# Substitutions in a minibinder designed against a bacterial peptidyl-prolyl isomerase

The target was a bacterial peptidyl-prolyl cis-trans isomerase, an enzyme that speeds the isomerization of peptide bonds preceding proline.

Target sequence: MQEIGATKSINVPKRKPMPKAPADVAGPPADAQVTASGLASKVLKKGDGGKRPQLTDVVTVHYTGWQTNGKGFDSSVARGKPATFPLNRVIAGWSEGVQLMTIGEERRFWIPENLAYKGRQGAPQGMLVFDVELLEIK

Starting sequence of the 94-residue binder: EEFDVEEFLRRFEEADEDEVFALIQELLRYLREELGFEVEDLGIFGFVEDDDGNFFEVIYYYLEDEDGDEYALAAILDPDGKKMKQVEIVRPAQ

Co-folded model of the target and the binder:
Amino acid sequence: MQEIGATKSINVPKRKPMPKAPADVAGPPADAQVTASGLASKVLKKGDGGKRPQLTDVVTVHYTGWQTNGKGFDSSVARGKPATFPLNRVIAGWSEGVQLMTIGEERRFWIPENLAYKGRQGAPQGMLVFDVELLEIK
Amino acid sequence: EEFDVEEFLRRFEEADEDEVFALIQELLRYLREELGFEVEDLGIFGFVEDDDGNFFEVIYYYLEDEDGDEYALAAILDPDGKKMKQVEIVRPAQ
């Protein structure tokens, strides 16, 4: 094991098998909602209809992300533990999309590359597809 | 030629947001080409939270050495310049 200049230990989870990609992973279906930014989404499970996150909130979610060829690249579901994110520090498609949700809602997003990692080398490329379940607004 | 770790770390600490990603790619290339790691091309973004509730953006890349042992290159990106920038190779943990 080789350490390259660490001042704080970074905990990286073990790689786990990814959840199966949805049937519509290749692109948004005709019934998906599309916002002015081009973000497409579809409600998979209705939430409580109450408070929606604001951009300044920290949210707790379960999520799985796939590329449009069905390859999963990250999942809190696979790890068995929800994840917590400051909503103003994530990719733009998440920042916008999660603000549409209420607690308990599960939603599928088709995030165009310009709202994701924007072609950045070393990051997932192209349109990304996420299933996100909103568990908590902190 | 041999990789100069001290020089890399100095460059990494001084790098701006765009430069830090280029440096990470340089290190991944070294790990792949000179040290023989199998390197996952796609990084995974995440966050670490400190004891005060502050979040720091991280990126990590899964690695596999020649014996099949799993590692990860993990970096705190520190886009706000809080001097938390760091990079390390770790063993993934459950």

The site spanned the target's extended N-terminal segment (Met1 to Lys16), a surface around Val58, Asp74 and Thr84 to Val90, and helical Tyr117 with the nearby Arg120 to Pro124 loop. All structures and outcomes here came from computation, and none was measured experimentally. Each mutant was made from and compared with the reference, the best design up to that point.

## 1. E49K and Y62H

This mutant was predicted to bind far worse and was discarded. Binder Tyr62, in strand 2, had rested against target Val12 and Arg15 and hydrogen-bonded to the Pro13 backbone, whereas Glu49 in strand 1 had only grazed target Lys8. The shorter histidine may have fallen short of these partners, but the mutant had no reliable pose, and the charge reversal could also have mattered.

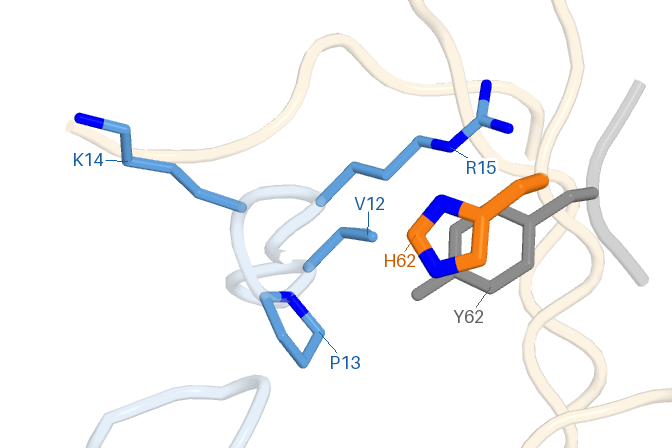
Y62H beside target Val12 to Arg15, with the old side chain gray, the new one orange and target residues blue. Here and below, any dashes link polar atoms that lie close in one sampled model; some don't hold up in repeat predictions, and the text doesn't count them.

## 2. Y61F

Predicted affinity was essentially unchanged, and the reference was kept. Removing this strand 2 hydroxyl cost a hydrogen bond to the backbone of target Gly122, although the ring still lay against that residue. Binder Phe47 also lost contact with target Val90. Neither interaction appeared essential.

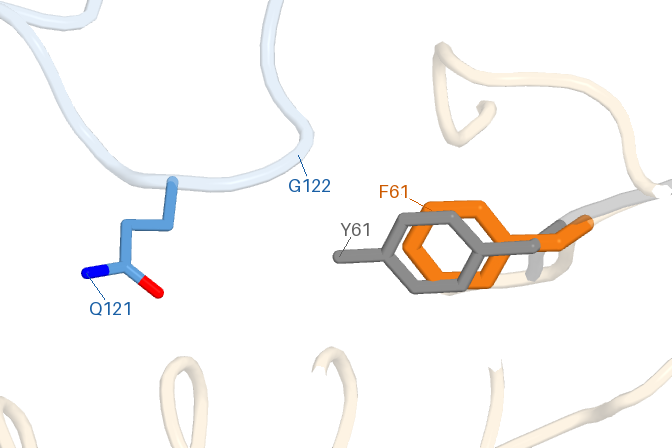
Y61F near target Gln121 and Gly122.

## 3. Q86I, V87E and P92I

The triple mutant ranked far lower and was dropped. In strand 4, binder Gln86 had touched target Thr7 and Lys8 and hydrogen-bonded to the Lys8 backbone, while Val87 had no steady partner. Binder Pro92, in the following loop, had lain against target Val12 and Lys14. No convincing complex emerged, perhaps because the substitutions together disturbed the segment holding the target's N-terminal stretch.

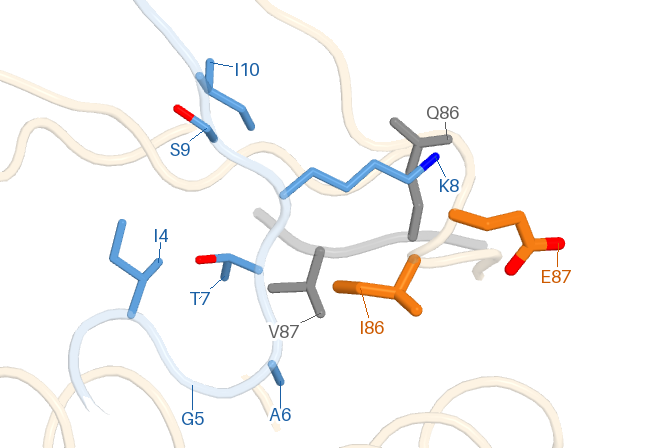
Q86I and V87E alongside target Ile4 to Ile10.

## 4. F45P, A72P and A93L

These substitutions were predicted to be very harmful and were not kept. Binder Phe45 had contacted target Tyr117 and Ala123, Ala72 had touched target Val12, and Ala93, near the C-terminus, had formed backbone hydrogen bonds with target Val12 and Lys14. The new binding mode was uncertain. Proline lacks an amide hydrogen, so placing it in strands 1 and 3 plausibly damaged the binder's sheet.

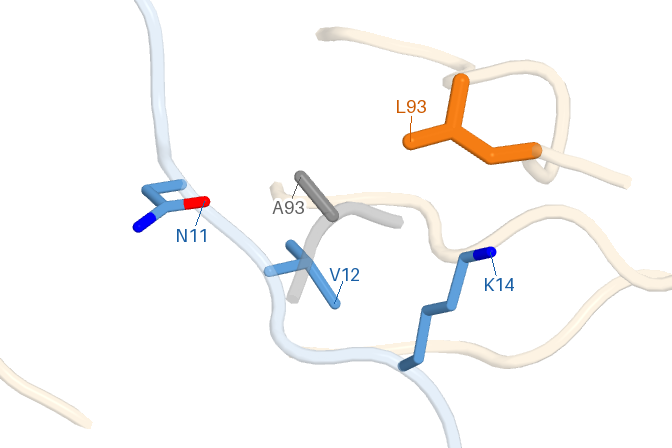
A93L, overlaid on the reference pose, near target Asn11, Val12 and Lys14.

## 5. F47Y and E88T

Predicted affinity was far lower, so the reference stood. Binder Phe47, in strand 1, had nestled among target Phe85, Pro86, Arg89 and Val90, and Glu88 in strand 4 had touched target Ile10 and hydrogen-bonded to its backbone. An added hydroxyl might have fitted poorly in that largely nonpolar patch, but the mutant could not be placed confidently and neither substitution was tested alone.

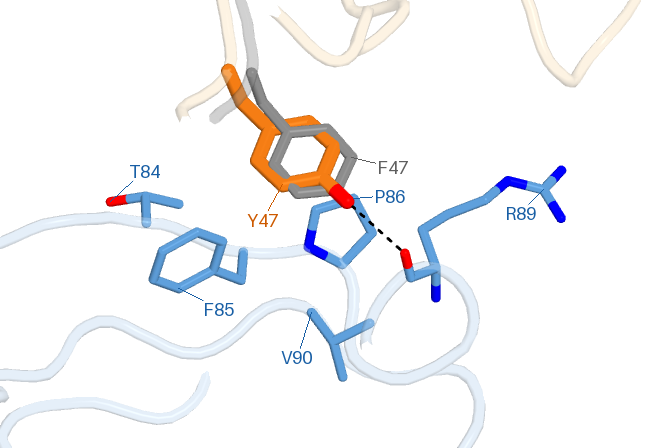
F47Y among target Thr84, Phe85, Pro86, Arg89 and Val90.

## 6. E40V, F45L and R91Y

This combination was predicted to bind much worse and was set aside, with no dependable pose. Valine could not preserve the salt bridge from binder loop residue Glu40 to target Arg15, and leucine offered less surface than binder Phe45 to target Tyr117 and Ala123. Either loss could have contributed. Binder Arg91 had made no lasting target contact.

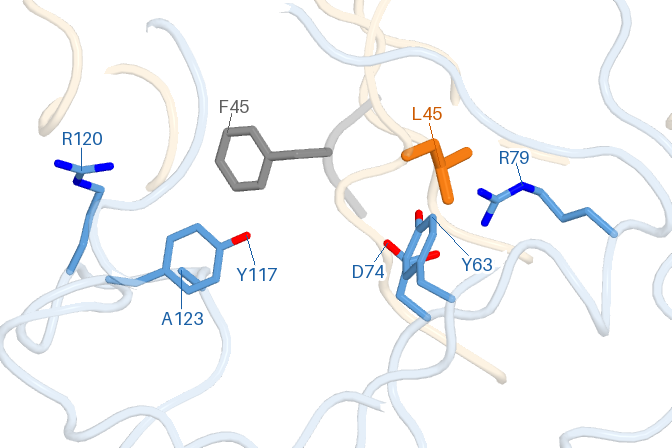
F45L with target Tyr63, Asp74, Arg79, Tyr117, Arg120 and Ala123.

## 7. V5K, F21L and Q86K

The mutant ranked higher and became the reference. Binder Lys5 in helix 1, like the valine before it, made no steady target contact, and Leu21 in helix 2 still leaned on target Arg120. Binder Lys86 kept the contact with target Thr7 and the hydrogen bond to the Lys8 backbone, but no longer packed against Lys8. These contacts did not explain the gain, and no single substitution could be credited.

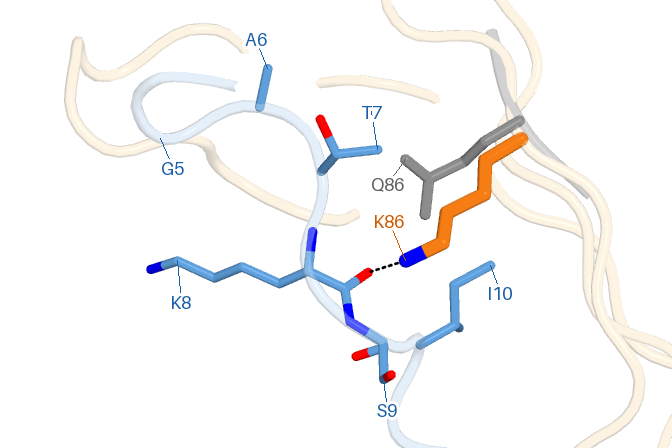
Q86K alongside target Gly5 to Ile10.

## 8. E17M

The substitution was predicted to be harmless but no improvement, and it was not adopted. Binder Glu17 in helix 2 had only brushed target Arg120, and methionine found no steady partner, consistent with a peripheral position. Hydrogen bonds gained elsewhere, from binder Tyr61 to target Gly122 and from binder Pro79 to target Arg89, brought no evident benefit.

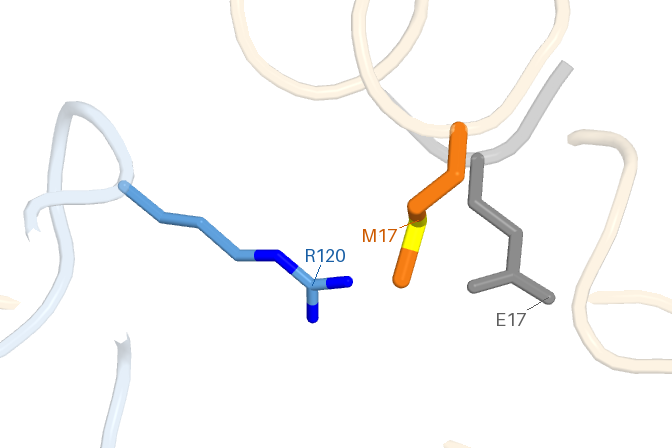
E17M near target Arg120.

## 9. M84Y

Predicted affinity was higher, and this mutant became the reference. In the loop before strand 4, binder Met84 had touched target Ala6, whereas tyrosine lay against target Glu3, nearer the N-terminus. Its broad ring and polar hydroxyl may have suited this extended segment better than methionine did.

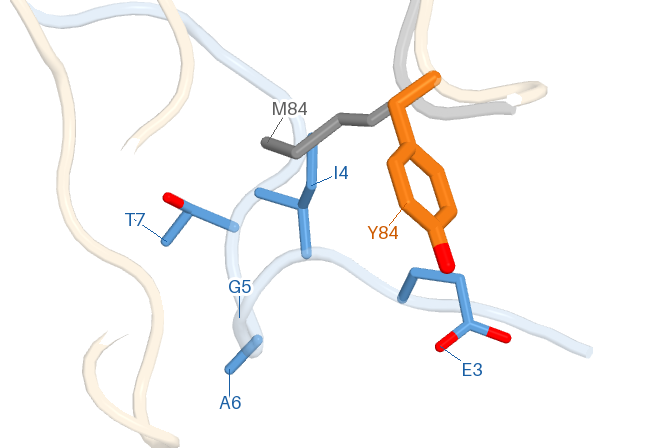
M84Y beside target Glu3 to Thr7.

## 10. F47A and I76A

The double mutant ranked far lower and was rejected. Binder Phe47 had covered target Phe85, Pro86 and Arg89, and Ile76 in strand 3 had met target Ile10. Shortening both to alanine probably stripped nonpolar surface from separate parts of the interface. No credible pose remained, and their individual effects were unresolved.

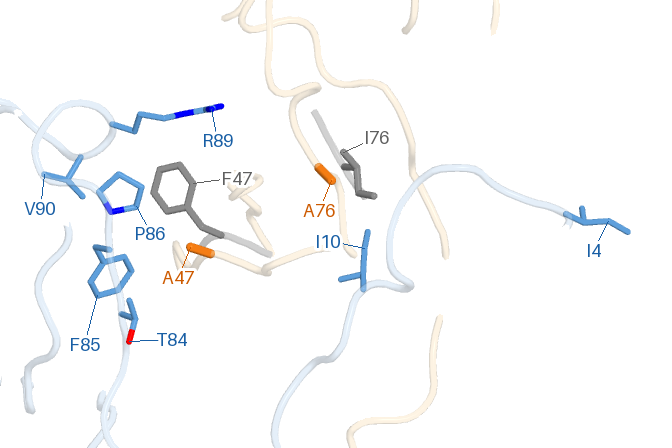
F47A and I76A with target Ile4, Ile10, Thr84 to Pro86, Arg89 and Val90.

## 11. L21P and F55M

This pair was predicted to be harmful and was not retained. Binder Pro21 still touched target Arg120, although proline may have strained helix 2. In strand 2, binder Met55 kept the contacts of Phe55 with target Thr84 and Pro86 but lost Val58 and the backbone hydrogen bond to Arg89, suggesting a poorer fit. Binder Glu57 also switched its salt bridge from target Arg120 to Arg89, and binder Glu88 stopped packing against target Ser9 and Ile10.

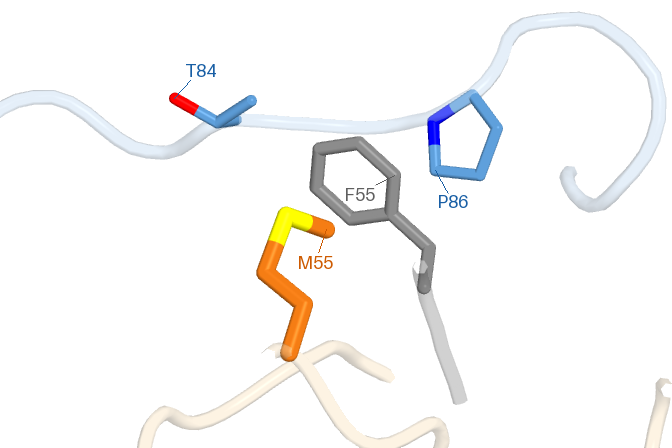
F55M near target Thr84 and Pro86, with the earlier binder overlaid on the mutant's pose.

## 12. A93S

The mutant ranked level with the reference, which was kept. Binder Ser93 preserved the backbone hydrogen bonds to target Val12 and Lys14 and added a hydrogen bond to Asn11, while binder Phe56 gained contact with target Ile4. Position 93 seemed to act mainly through its backbone, which either small residue could supply.

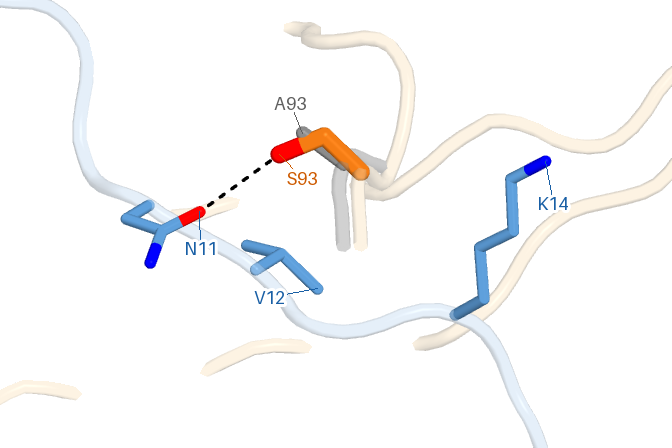
A93S beside target Asn11, Val12 and Lys14.

## 13. F45L, F47T and P92E

Predicted affinity was much lower, and the mutant was discarded without a trustworthy pose. Binder Phe45 had engaged target Tyr117, Arg120 and Ala123, and binder Phe47 had engaged target Phe85, Pro86 and Arg89. Losing both strand 1 rings was a likely cause, although replacing binder Pro92 with a charged residue beside target Val12 may have added to the damage.

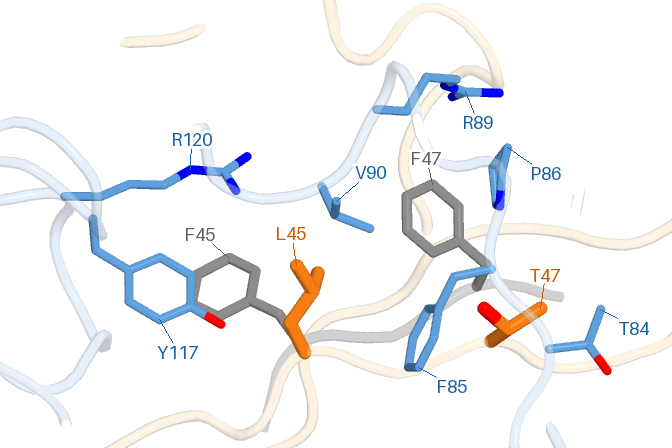
F45L and F47T, overlaid on the reference pose, with target Thr84 to Pro86, Arg89, Val90, Tyr117 and Arg120.

## 14. A22F and L77I

These substitutions were predicted to be neutral and were not carried forward. Before and after, binder position 22 in helix 2 merely skimmed target Gln121, as position 77 in strand 3 did target Arg120. Extra bulk or different branching apparently achieved little at the interface rim.

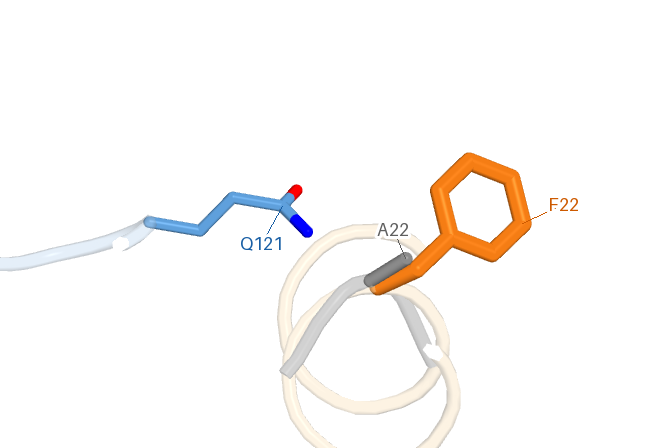
A22F near target Gln121.

## 15. D50N and L63E

The mutant was predicted to bind far worse and was dropped, its pose undetermined. Contacts offered little explanation, since binder Asp50 in strand 1 had no steady partner and Leu63 in strand 2 scarcely reached target Arg15. A charge at position 63 might instead have disrupted the binder's own nonpolar packing.

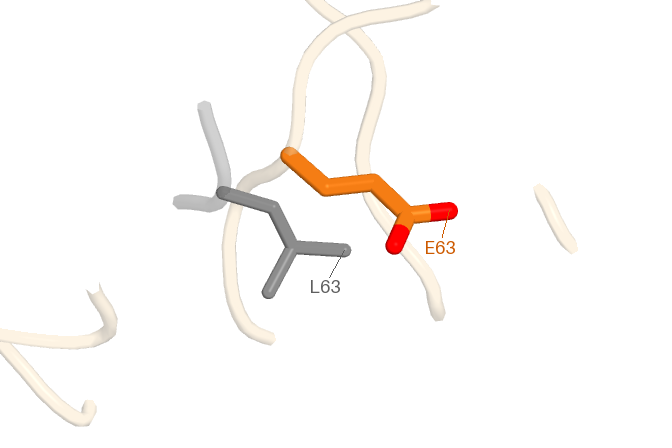
L63E overlaid on the reference pose, with no target residue close enough to be drawn.

## 16. E57K and Y60F

This strand 2 pair ranked lower, leaving the reference in place. Binder Phe60 still lay against target Val12 and Pro13, but Lys57 lost the salt bridge that Glu57 had made with target Arg120 and only grazed target Arg89. A positive charge near these arginines was the likelier liability, though it was not tested alone. Binder Phe45 also lost contact with target Arg120, and binder Glu70 its salt bridge to target Arg15. New hydrogen bonds from binder Tyr61 and Tyr84 to the target backbone did not compensate.

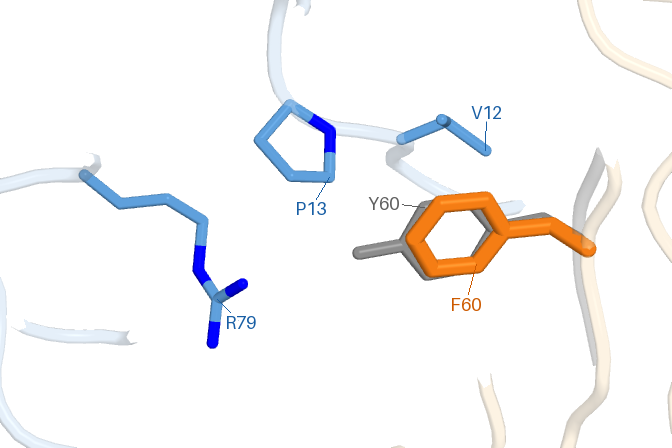
Y60F with target Val12, Pro13 and Arg79.

## 17. L21D and V87I

The pair was predicted to be helpful and became the reference. Binder Asp21 maintained contact with target Arg120 and added a salt bridge, while position 87 still had no steady partner. Binder Phe45 and Tyr61 gained packing against target Gly122, and binder Tyr84 hydrogen-bonded to the target Gly5 backbone. Charge pairing was a plausible source of the gain, but a contribution from Ile87 could not be excluded.

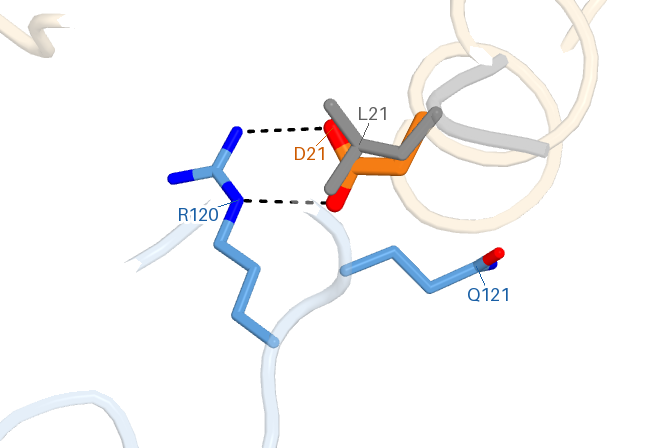
L21D near target Arg120 and Gln121.

## 18. F45E

Predicted affinity was far lower, and the substitution was rejected. The ring of binder Phe45 had contacted target Tyr117, Arg120, Gly122 and Ala123, and glutamate yielded no reliable complex despite the nearby arginine. This single change suggested that the position needed a broad nonpolar surface, in line with the proline- and leucine-containing mutants.

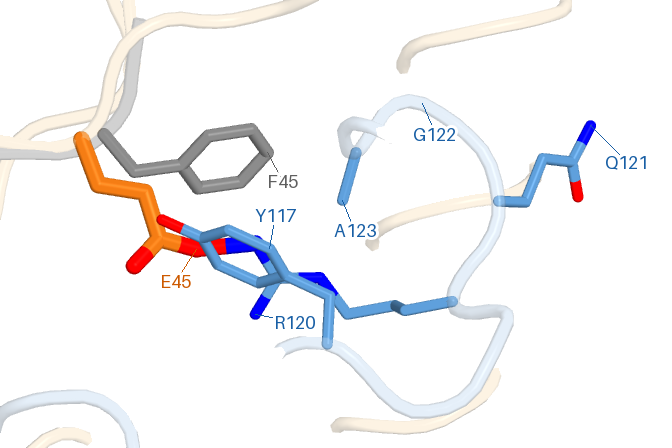
F45E with target Tyr117 and Arg120 to Ala123.

## The best design and what the predictions favored

The best design was mutant 17, which carried V5K, F21D, M84Y, Q86K and V87I relative to the start. It ranked far higher than the starting design, and its interface was predicted with confidence.

Final sequence: EEFDKEEFLRRFEEADEDEVDALIQELLRYLREELGFEVEDLGIFGFVEDDDGNFFEVIYYYLEDEDGDEYALAAILDPDGKKYKKIEIVRPAQ

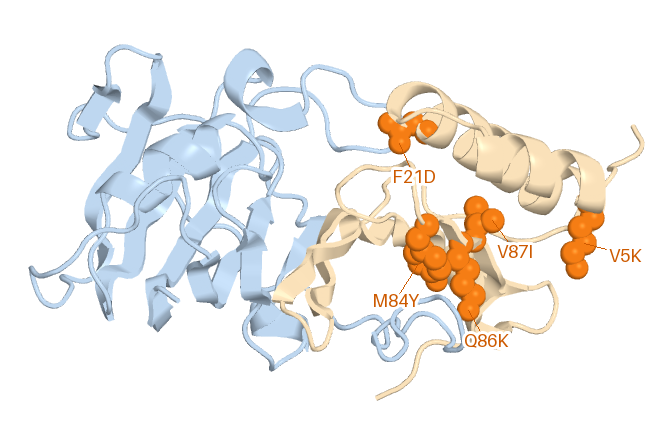
The final complex, with the target pale blue, the binder pale orange and side chains that differ from the start shown as orange spheres.

The predictions favored phenylalanine at binder position 45, against target Tyr117 and the Arg120 loop, and at positions 47 and 55, around target Pro86. Every mutant altering one of these ranked lower, although only position 45 was changed alone.

Along the target's N-terminal segment, the favored design placed nonpolar or aromatic surfaces against Ile10, Val12 and Pro13, using binder Tyr60, Tyr62, Ala72, Ala74, Ile76, Val90 and Pro92. Binder Tyr62, Tyr84, Lys86, Glu88 and Ala93 hydrogen-bonded to the target backbone, and tyrosine was preferred to methionine at position 84. Acidic residues appeared to suit the target's arginines, with binder Asp21 facing Arg120, Glu40 facing Arg15, and Glu57 near Arg89 and Arg120.

The predictions argued against charge at binder position 45. With less certainty, because the substitutions came in groups, they also disfavored smaller side chains at the nonpolar anchors, proline within strands or helices, lysine at position 57 and glutamate at position 63. Changes at the rim, or a single hydrogen bond gained or lost at positions 93 and 61, made little predicted difference.